# Side-chain substitutions in a minibinder against a plasmid stabilization protein

The starting design was a 90-residue minibinder directed at a plasmid stabilization system protein from the Patescibacteria group. The target sequence may represent a single domain of that protein.

Starting design: MTKAESLDLDIDTEALFDASERAIAERFPDEGTDFYAKIGYDPASGRLRFLAIISGARPPKGVLLDVETREVVDAFASDEELAAIRRSLQ

Target: MNVYLSKNFDKFFKKLTKNNPSLKEKIKEKITLFQENPHHPSLKLHKLKGKMVEDWSFSVEGNLRIVLTYVDDGVLLVDIGSHDEVYK

The predicted pose of the binder on its target:
Amino acid sequence: MNVYLSKNFDKFFKKLTKNNPSLKEKIKEKITLFQENPHHPSLKLHKLKGKMVEDWSFSVEGNLRIVLTYVDDGVLLVDIGSHDEVYK
Amino acid sequence: MTKAESLDLDIDTEALFDASERAIAERFPDEGTDFYAKIGYDPASGRLRFLAIISGARPPKGVLLDVETREVVDAFASDEELAAIRRSLQ
């Protein structure tokens, strides 16, 4: 499964992890886990509703989630942030 | 490369996104400039590549950049061309 980045995801990933190497490693671990087993219980993968009907999210830690959409040969990471930040 | 999703690499991805946007606008002026990307390793050249795929283009269209120089090293406008580029990367 390929993982693609949007410009938006890259921007917020860098902002969130600028001075937080442990969070950077946690995000990388969760993306790798998603690639290996997207249905792993810790990810709490679910499809979003409303205007984000083609998007999914999975949990990194606490309230932090990654938003993704499926593309032909993998997933596109479209956003990362807290619940309130990614569901606006 | 599982590690090729290079979130930990010391790469200026902002510059790569900007260069890709310019390259797409130049080569595919009738397409939007929204795109998504990944970094892959090209064993034939020993270079890291930045593969940028235009969102929603049918057939698929985009550019392949050298990560270090940010120069366009290839462009594609078909499923066959994209597949060849994907096979060249790890």

All structures and outcomes here were computed rather than measured, so read every effect on binding as a prediction.

The binder's first strand lay alongside a target strand, with a backbone hydrogen bond joining binder A37 to target L5. Binder Y36, K38 and I53 gathered around target Y4, which R86 also reached from the binder's third helix. From the binder's first helix, L7 rested against target L5 and F13, while D8 formed salt bridges with target K24 and K28. From its second helix, T13 hydrogen-bonded to target D10 and K14, F17 lay against target L5, S6, K7 and D10, and D18 paired with target K7.

Trial 1. Two substitutions were made in the starting design: I to V at position 11 and R to L at position 86. In a binder loop, I11 had grazed target K14, while R86 had made a hydrogen bond to target Y4 and a salt bridge to target D73. With both changes, the modeled complex seemed more tightly bound, and this design became the incumbent. Binder V11 made a backbone hydrogen bond to target K14, and L86 only skimmed target N2, Y4 and D73. The arginine's polar contacts were apparently dispensable, but neither substitution could be credited separately.

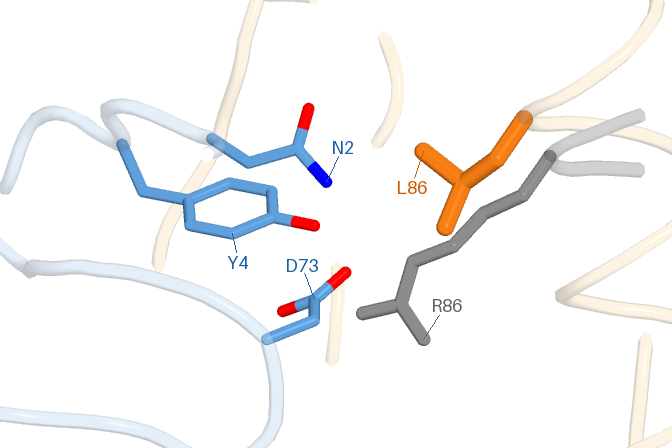
R to L at binder position 86, with the old side chain in gray, the new one in orange, and target N2, Y4 and D73 in blue. The close-ups each come from a single predicted structure, whose polar contacts are dashed; the text goes by what most predictions agree on, which may be fewer bonds.

Trial 2. The substitution was F to L at position 17, where the binder's ring had lain against target S6, K7 and D10. Built from the incumbent, this variant was predicted to be much the weaker binder and was dropped. It could not be placed reliably on the target, so its contacts were unknown. Leucine is also hydrophobic, which suggested that the size or flat face of the ring mattered here.

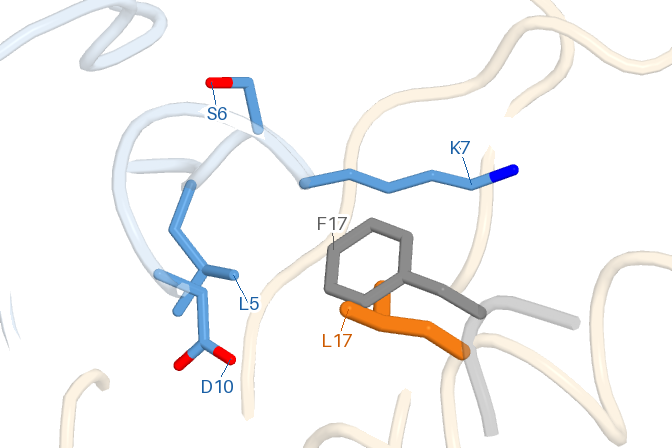
F to L at binder position 17, shown with target L5, S6, K7 and D10.

Trial 3. T was changed to P at position 13, in the binder's second helix. The threonine had touched and hydrogen-bonded to target D10 and K14. The prediction was that binding would be severely compromised if this change were made, and the incumbent stayed. No trustworthy bound arrangement emerged. Proline has neither a hydroxyl nor a backbone NH, and it restricts the backbone, so it may have removed the hydrogen bonds and altered the local shape.

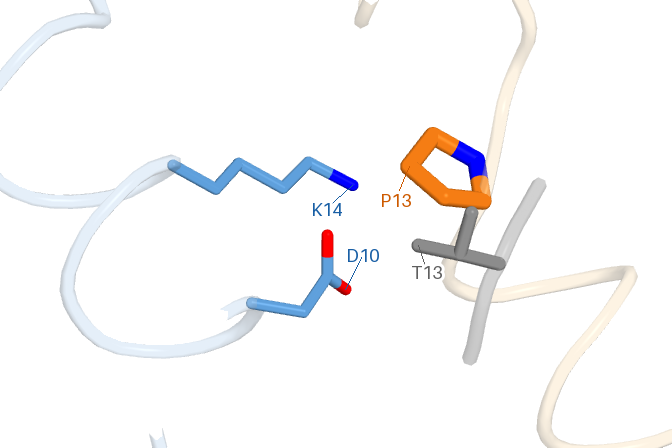
T to P at binder position 13, near target D10 and K14.

Trial 4. L became F at position 7, where the binder's leucine had contacted target L5, F13 and K28. Given this substitution, the binder was expected to bind about as before, and leucine was retained. The phenylalanine kept those partners and also reached target I31. This largely nonpolar patch seemed to have room for a ring without rewarding it.

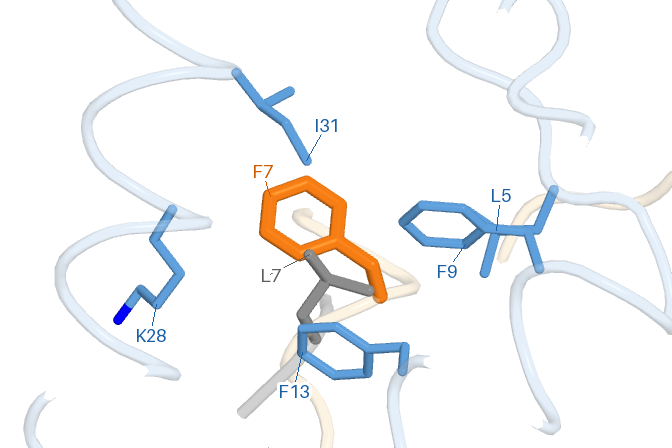
L to F at binder position 7, among target L5, F9, F13, K28 and I31.

Trial 5. The substitution was L to E at position 86, where the binder had only brushed target N2, Y4 and D73. By prediction, it impaired binding, so it was not kept. The glutamate hydrogen-bonded to target Y4 but brought its negative charge close to target D73, and binder V11 lost its backbone bond to target K14. Repulsion between the carboxylates plausibly outweighed the new hydrogen bond.

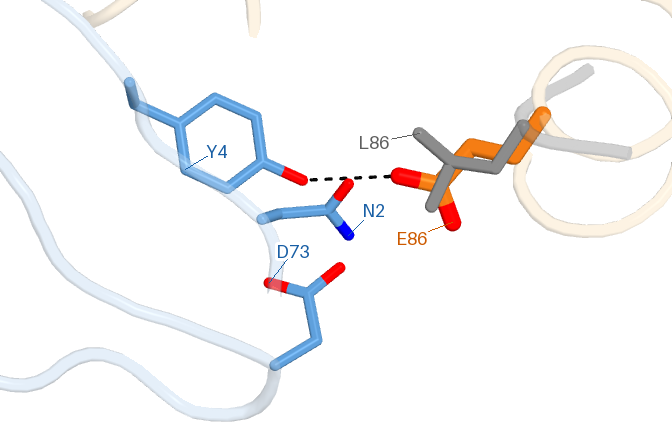
L to E at binder position 86, beside target N2, Y4 and D73.

Trial 6. This trial combined A to F at position 4 with K to M at position 38. Binder A4 had touched target K28, while K38 had hydrogen-bonded to target N2 and leaned on target Y4. With the pair, the computed complex seemed about as tightly bound, and neither was carried forward. Binder F4 reached target V3, L5, I31 and L77. Binder M38 stayed against target Y4 without the hydrogen bond, and binder L7 lost contact with target L5. Gains and losses may have canceled, or each change may have mattered little.

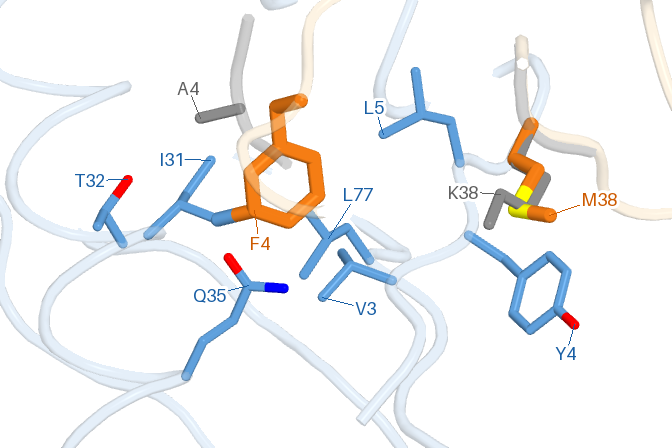
A to F at binder position 4 and K to M at position 38, with target V3, Y4, L5, I31, T32, Q35 and L77.

Trial 7. T was changed to S at position 2, a binder loop residue in marginal contact with target Q35. The resulting variant was predicted to be neither appreciably stronger nor weaker than the incumbent, which remained. The serine found no lasting partner, and binder T13 lost its hydrogen bond to target K14. Position 2 probably lay too far toward the edge of the interface to contribute much.

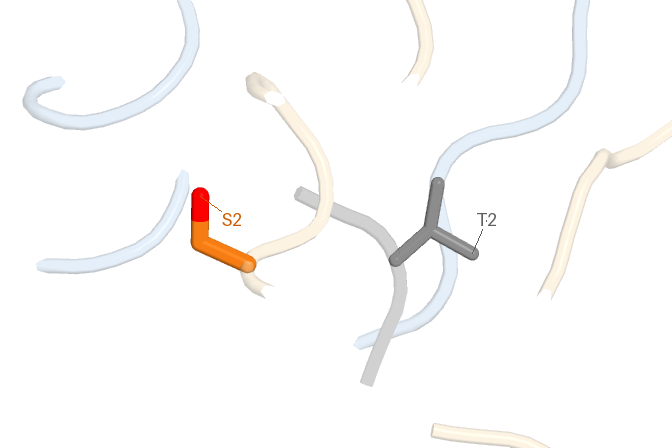
T to S at binder position 2, with the old binder overlaid on the new pose and no target residue near enough to draw.

Trial 8. E became D at position 5, in the binder's first helix, where the glutamate had scarcely reached target K28. If this substitution were made, predicted binding would be essentially untouched, so it was not adopted. The shorter aspartate formed a salt bridge with target K28, while the hydrogen bond from binder T13 to target K14 disappeared. Surface salt bridges compete with water and often add little, which may have applied here.

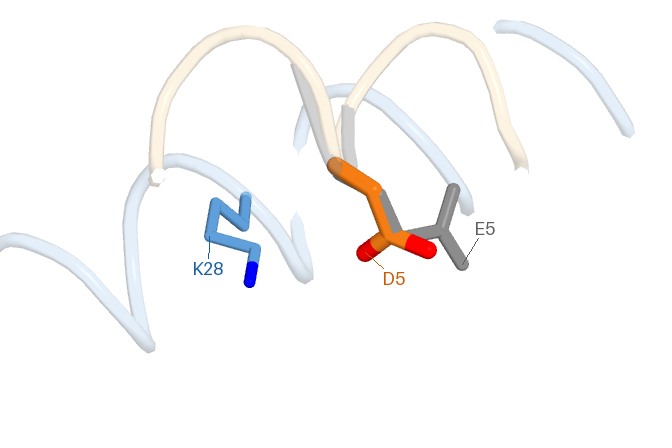
E to D at binder position 5, next to target K28.

Trial 9. The substitutions were F to Y at position 17 and R to H at position 58. Binder F17 had covered target S6, K7 and D10, and binder R58, in a loop, had formed a salt bridge with target D72. Given both, the binder was expected to bind far worse, and the incumbent stood. The tyrosine kept target K7 and D10 but not S6, and the histidine held no stable contact. Binder E21 replaced D18 as the partner of target K7, and binder L7 left target K28. A poorly accommodated hydroxyl, the lost bridge to target D72, or both could have been responsible.

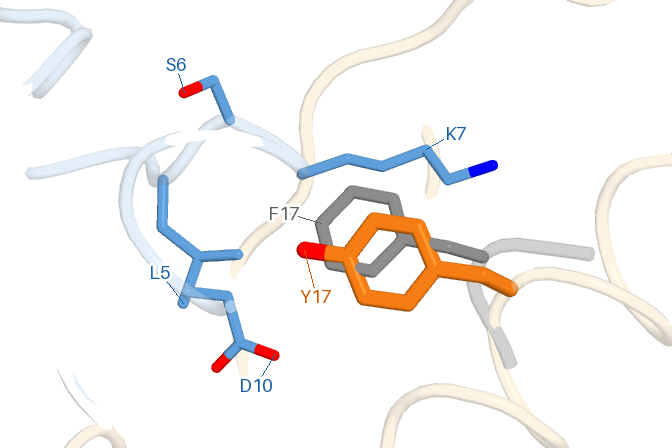
F to Y at binder position 17, shown with target L5, S6, K7 and D10.

Trial 10. A was changed to F at position 37, in the binder's first strand, where alanine had engaged target L5 through a backbone hydrogen bond. The substitution improved predicted binding, and the variant became the incumbent. The backbone bond survived, and the new ring settled against target L5 and D10. Binder E21 and F35 gained contacts with target K7, and binder L7 traded target K28 for I31. Binder V11 lost its bond to target K14, and binder F17 left target S6. The likely benefit was side-chain packing added to an existing strand pairing.

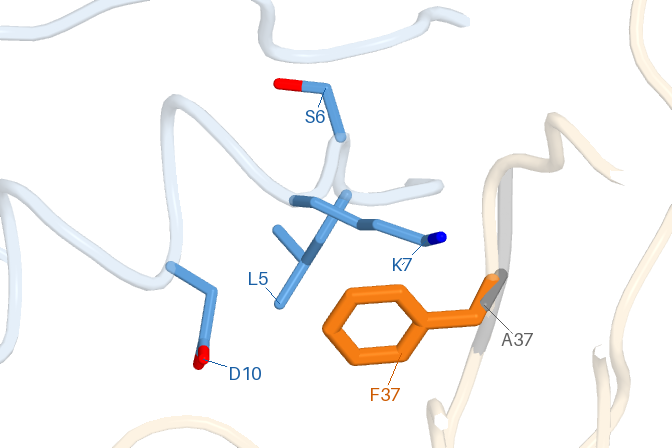
A to F at binder position 37, alongside target L5, S6, K7 and D10.

Trial 11. F became W at position 35, where the binder's ring had rested on target K7. With tryptophan, the modeled complex seemed roughly as tightly bound, and phenylalanine stayed. The larger ring met the same lysine, while binder L7 lost contact with target I31. The extra aromatic surface apparently found nothing more to cover.

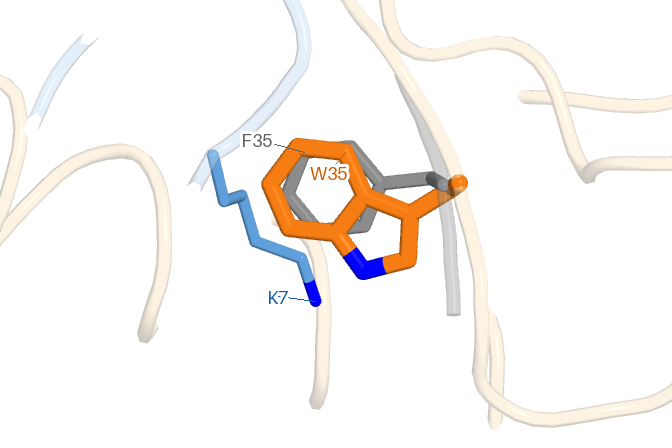
F to W at binder position 35, beside target K7.

Trial 12. The substitution was K to R at position 3, in the binder's first helix. The lysine had hydrogen-bonded to the backbone of target M1 and lain against target Q35. Built from the incumbent, the variant was computed to be about equally strong and was set aside. The arginine made no persistent contact with the target, suggesting that the lysine's interactions had been worth little.

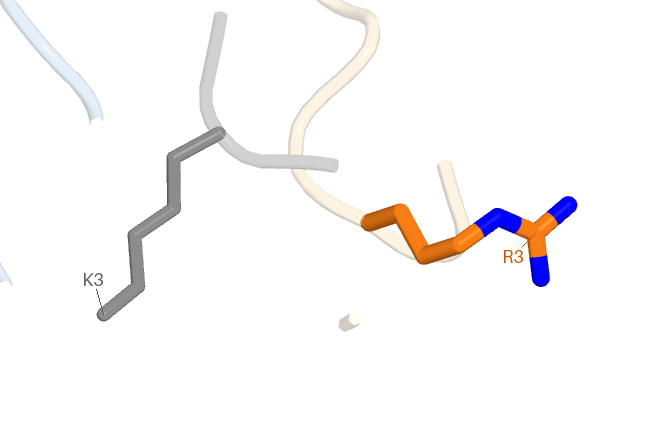
K to R at binder position 3, with the old binder superimposed on the new pose and no target residue within drawing range.

Trial 13. L was changed to K at position 86, where the binder's leucine had made only glancing contact with target N2, Y4 and D73. Were this change made, binding would be expected to stay much the same, so leucine remained. The lysine hydrogen-bonded to target Y4 and formed a salt bridge with target D73. Binder K3 also gained contact with target N2 and V3, and binder K38 bonded to target N2. Taken with trial 5, this suggested that the site penalized negative charge without requiring positive charge.

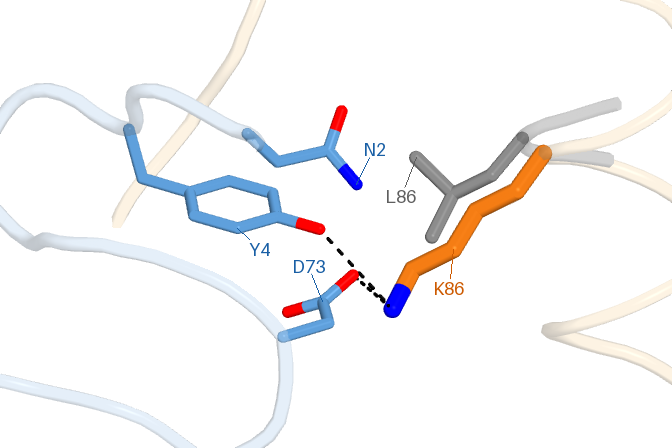
L to K at binder position 86, near target N2, Y4 and D73.

Trial 14. Y became M at position 36, where the binder's tyrosine had pressed against target Y4 and L76. Given methionine, the binder was predicted to bind little differently, and the incumbent was unchanged. The flexible side chain kept both partners and added target V71. Nonpolar bulk seemed to suffice here, with or without a ring.

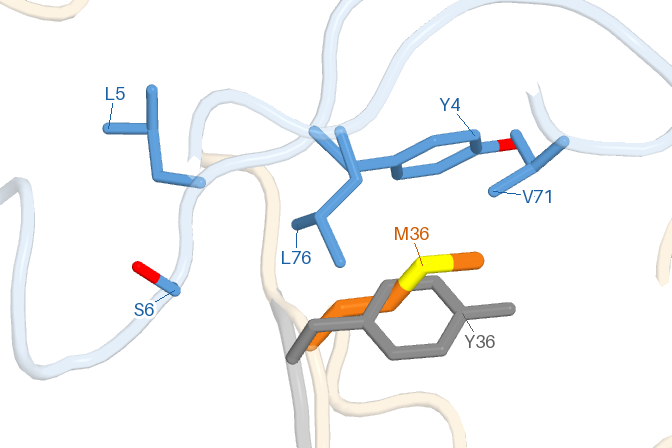
Y to M at binder position 36, with target Y4, L5, S6, V71 and L76.

Trial 15. The substitution was F to M at position 37. Binder F37 had shared a backbone hydrogen bond with target L5 and nestled against target L5 and D10. The change impaired predicted binding and was discarded. Methionine kept the same bond and partners, so the contacts alone did not explain the result. Perhaps a rigid ring filled the space better, or lost less freedom on binding.

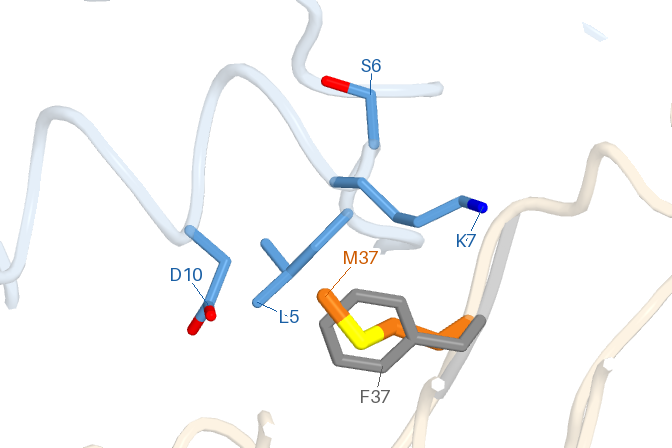
F to M at binder position 37, alongside target L5, S6, K7 and D10.

Trial 16. K was changed to I at position 3, where the binder's lysine had touched target Q35 and bonded to the backbone of target M1. With isoleucine, the modeled complex seemed more tightly bound, and the substitution was kept. The new side chain sat against target V3 and I31. Binder L7 returned to target K28 and left target L5 and I31, while binder V11 and K38 regained hydrogen bonds to target K14 and N2, respectively. A branched hydrocarbon probably suited this nonpolar patch better than either lysine or arginine.

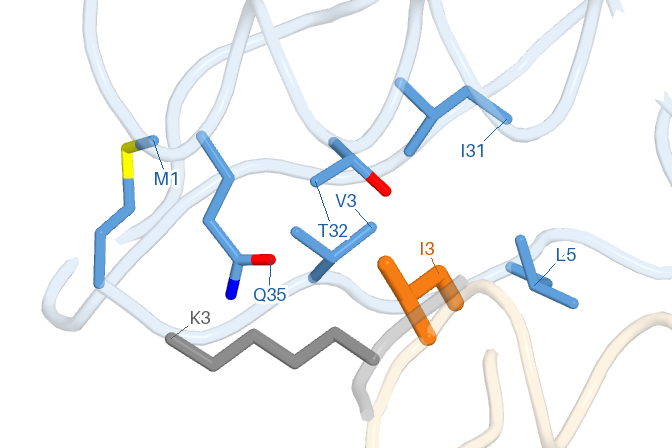
K to I at binder position 3, among target M1, V3, L5, I31, T32 and Q35.

The best design overall came from trial 16. It carried K to I at position 3, I to V at position 11, A to F at position 37 and R to L at position 86. It was predicted to bind far better than the starting design, and its interface was modeled with confidence.

Final design: MTIAESLDLDVDTEALFDASERAIAERFPDEGTDFYFKIGYDPASGRLRFLAIISGARPPKGVLLDVETREVVDAFASDEELAAILRSLQ

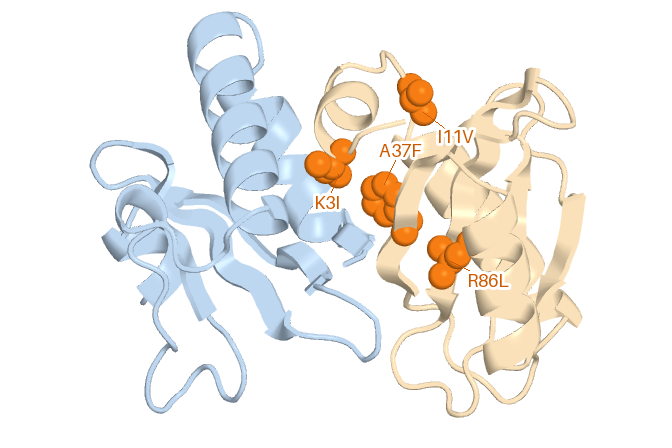
The whole final complex, with the target in pale blue, the binder in pale orange, and the side chains that differ from the start as orange spheres.

The predictions favored a binder that paired its strand with target L5 and covered the surface from there to target D10 with aromatic rings. At binder position 37, phenylalanine did better than alanine or methionine. Phenylalanine was also preferred at position 17, and threonine at position 13 supplied hydrogen bonds to target D10 and K14. At binder position 3, the preference was for a branched hydrophobic residue facing target V3 and I31.

Binder positions 7, 35 and 36 each accepted another bulky nonpolar side chain with no predicted gain, and position 86 took leucine or lysine about equally. The final model also retained binder K38 and I53 against target Y4, the backbone bond from binder V11 to target K14, and salt bridges from binder D8 to target K24 and K28, E21 to target K7, and R58 to target D72. Their individual worth was not isolated.

The predictions argued against proline at binder position 13, leucine at 17, a negative charge at 86 beside target D73, and tyrosine at 17 combined with histidine at 58. Extra contacts alone often left predicted binding unchanged. The gains traceable to single substitutions both came from fitting a hydrophobic side chain against nonpolar target residues.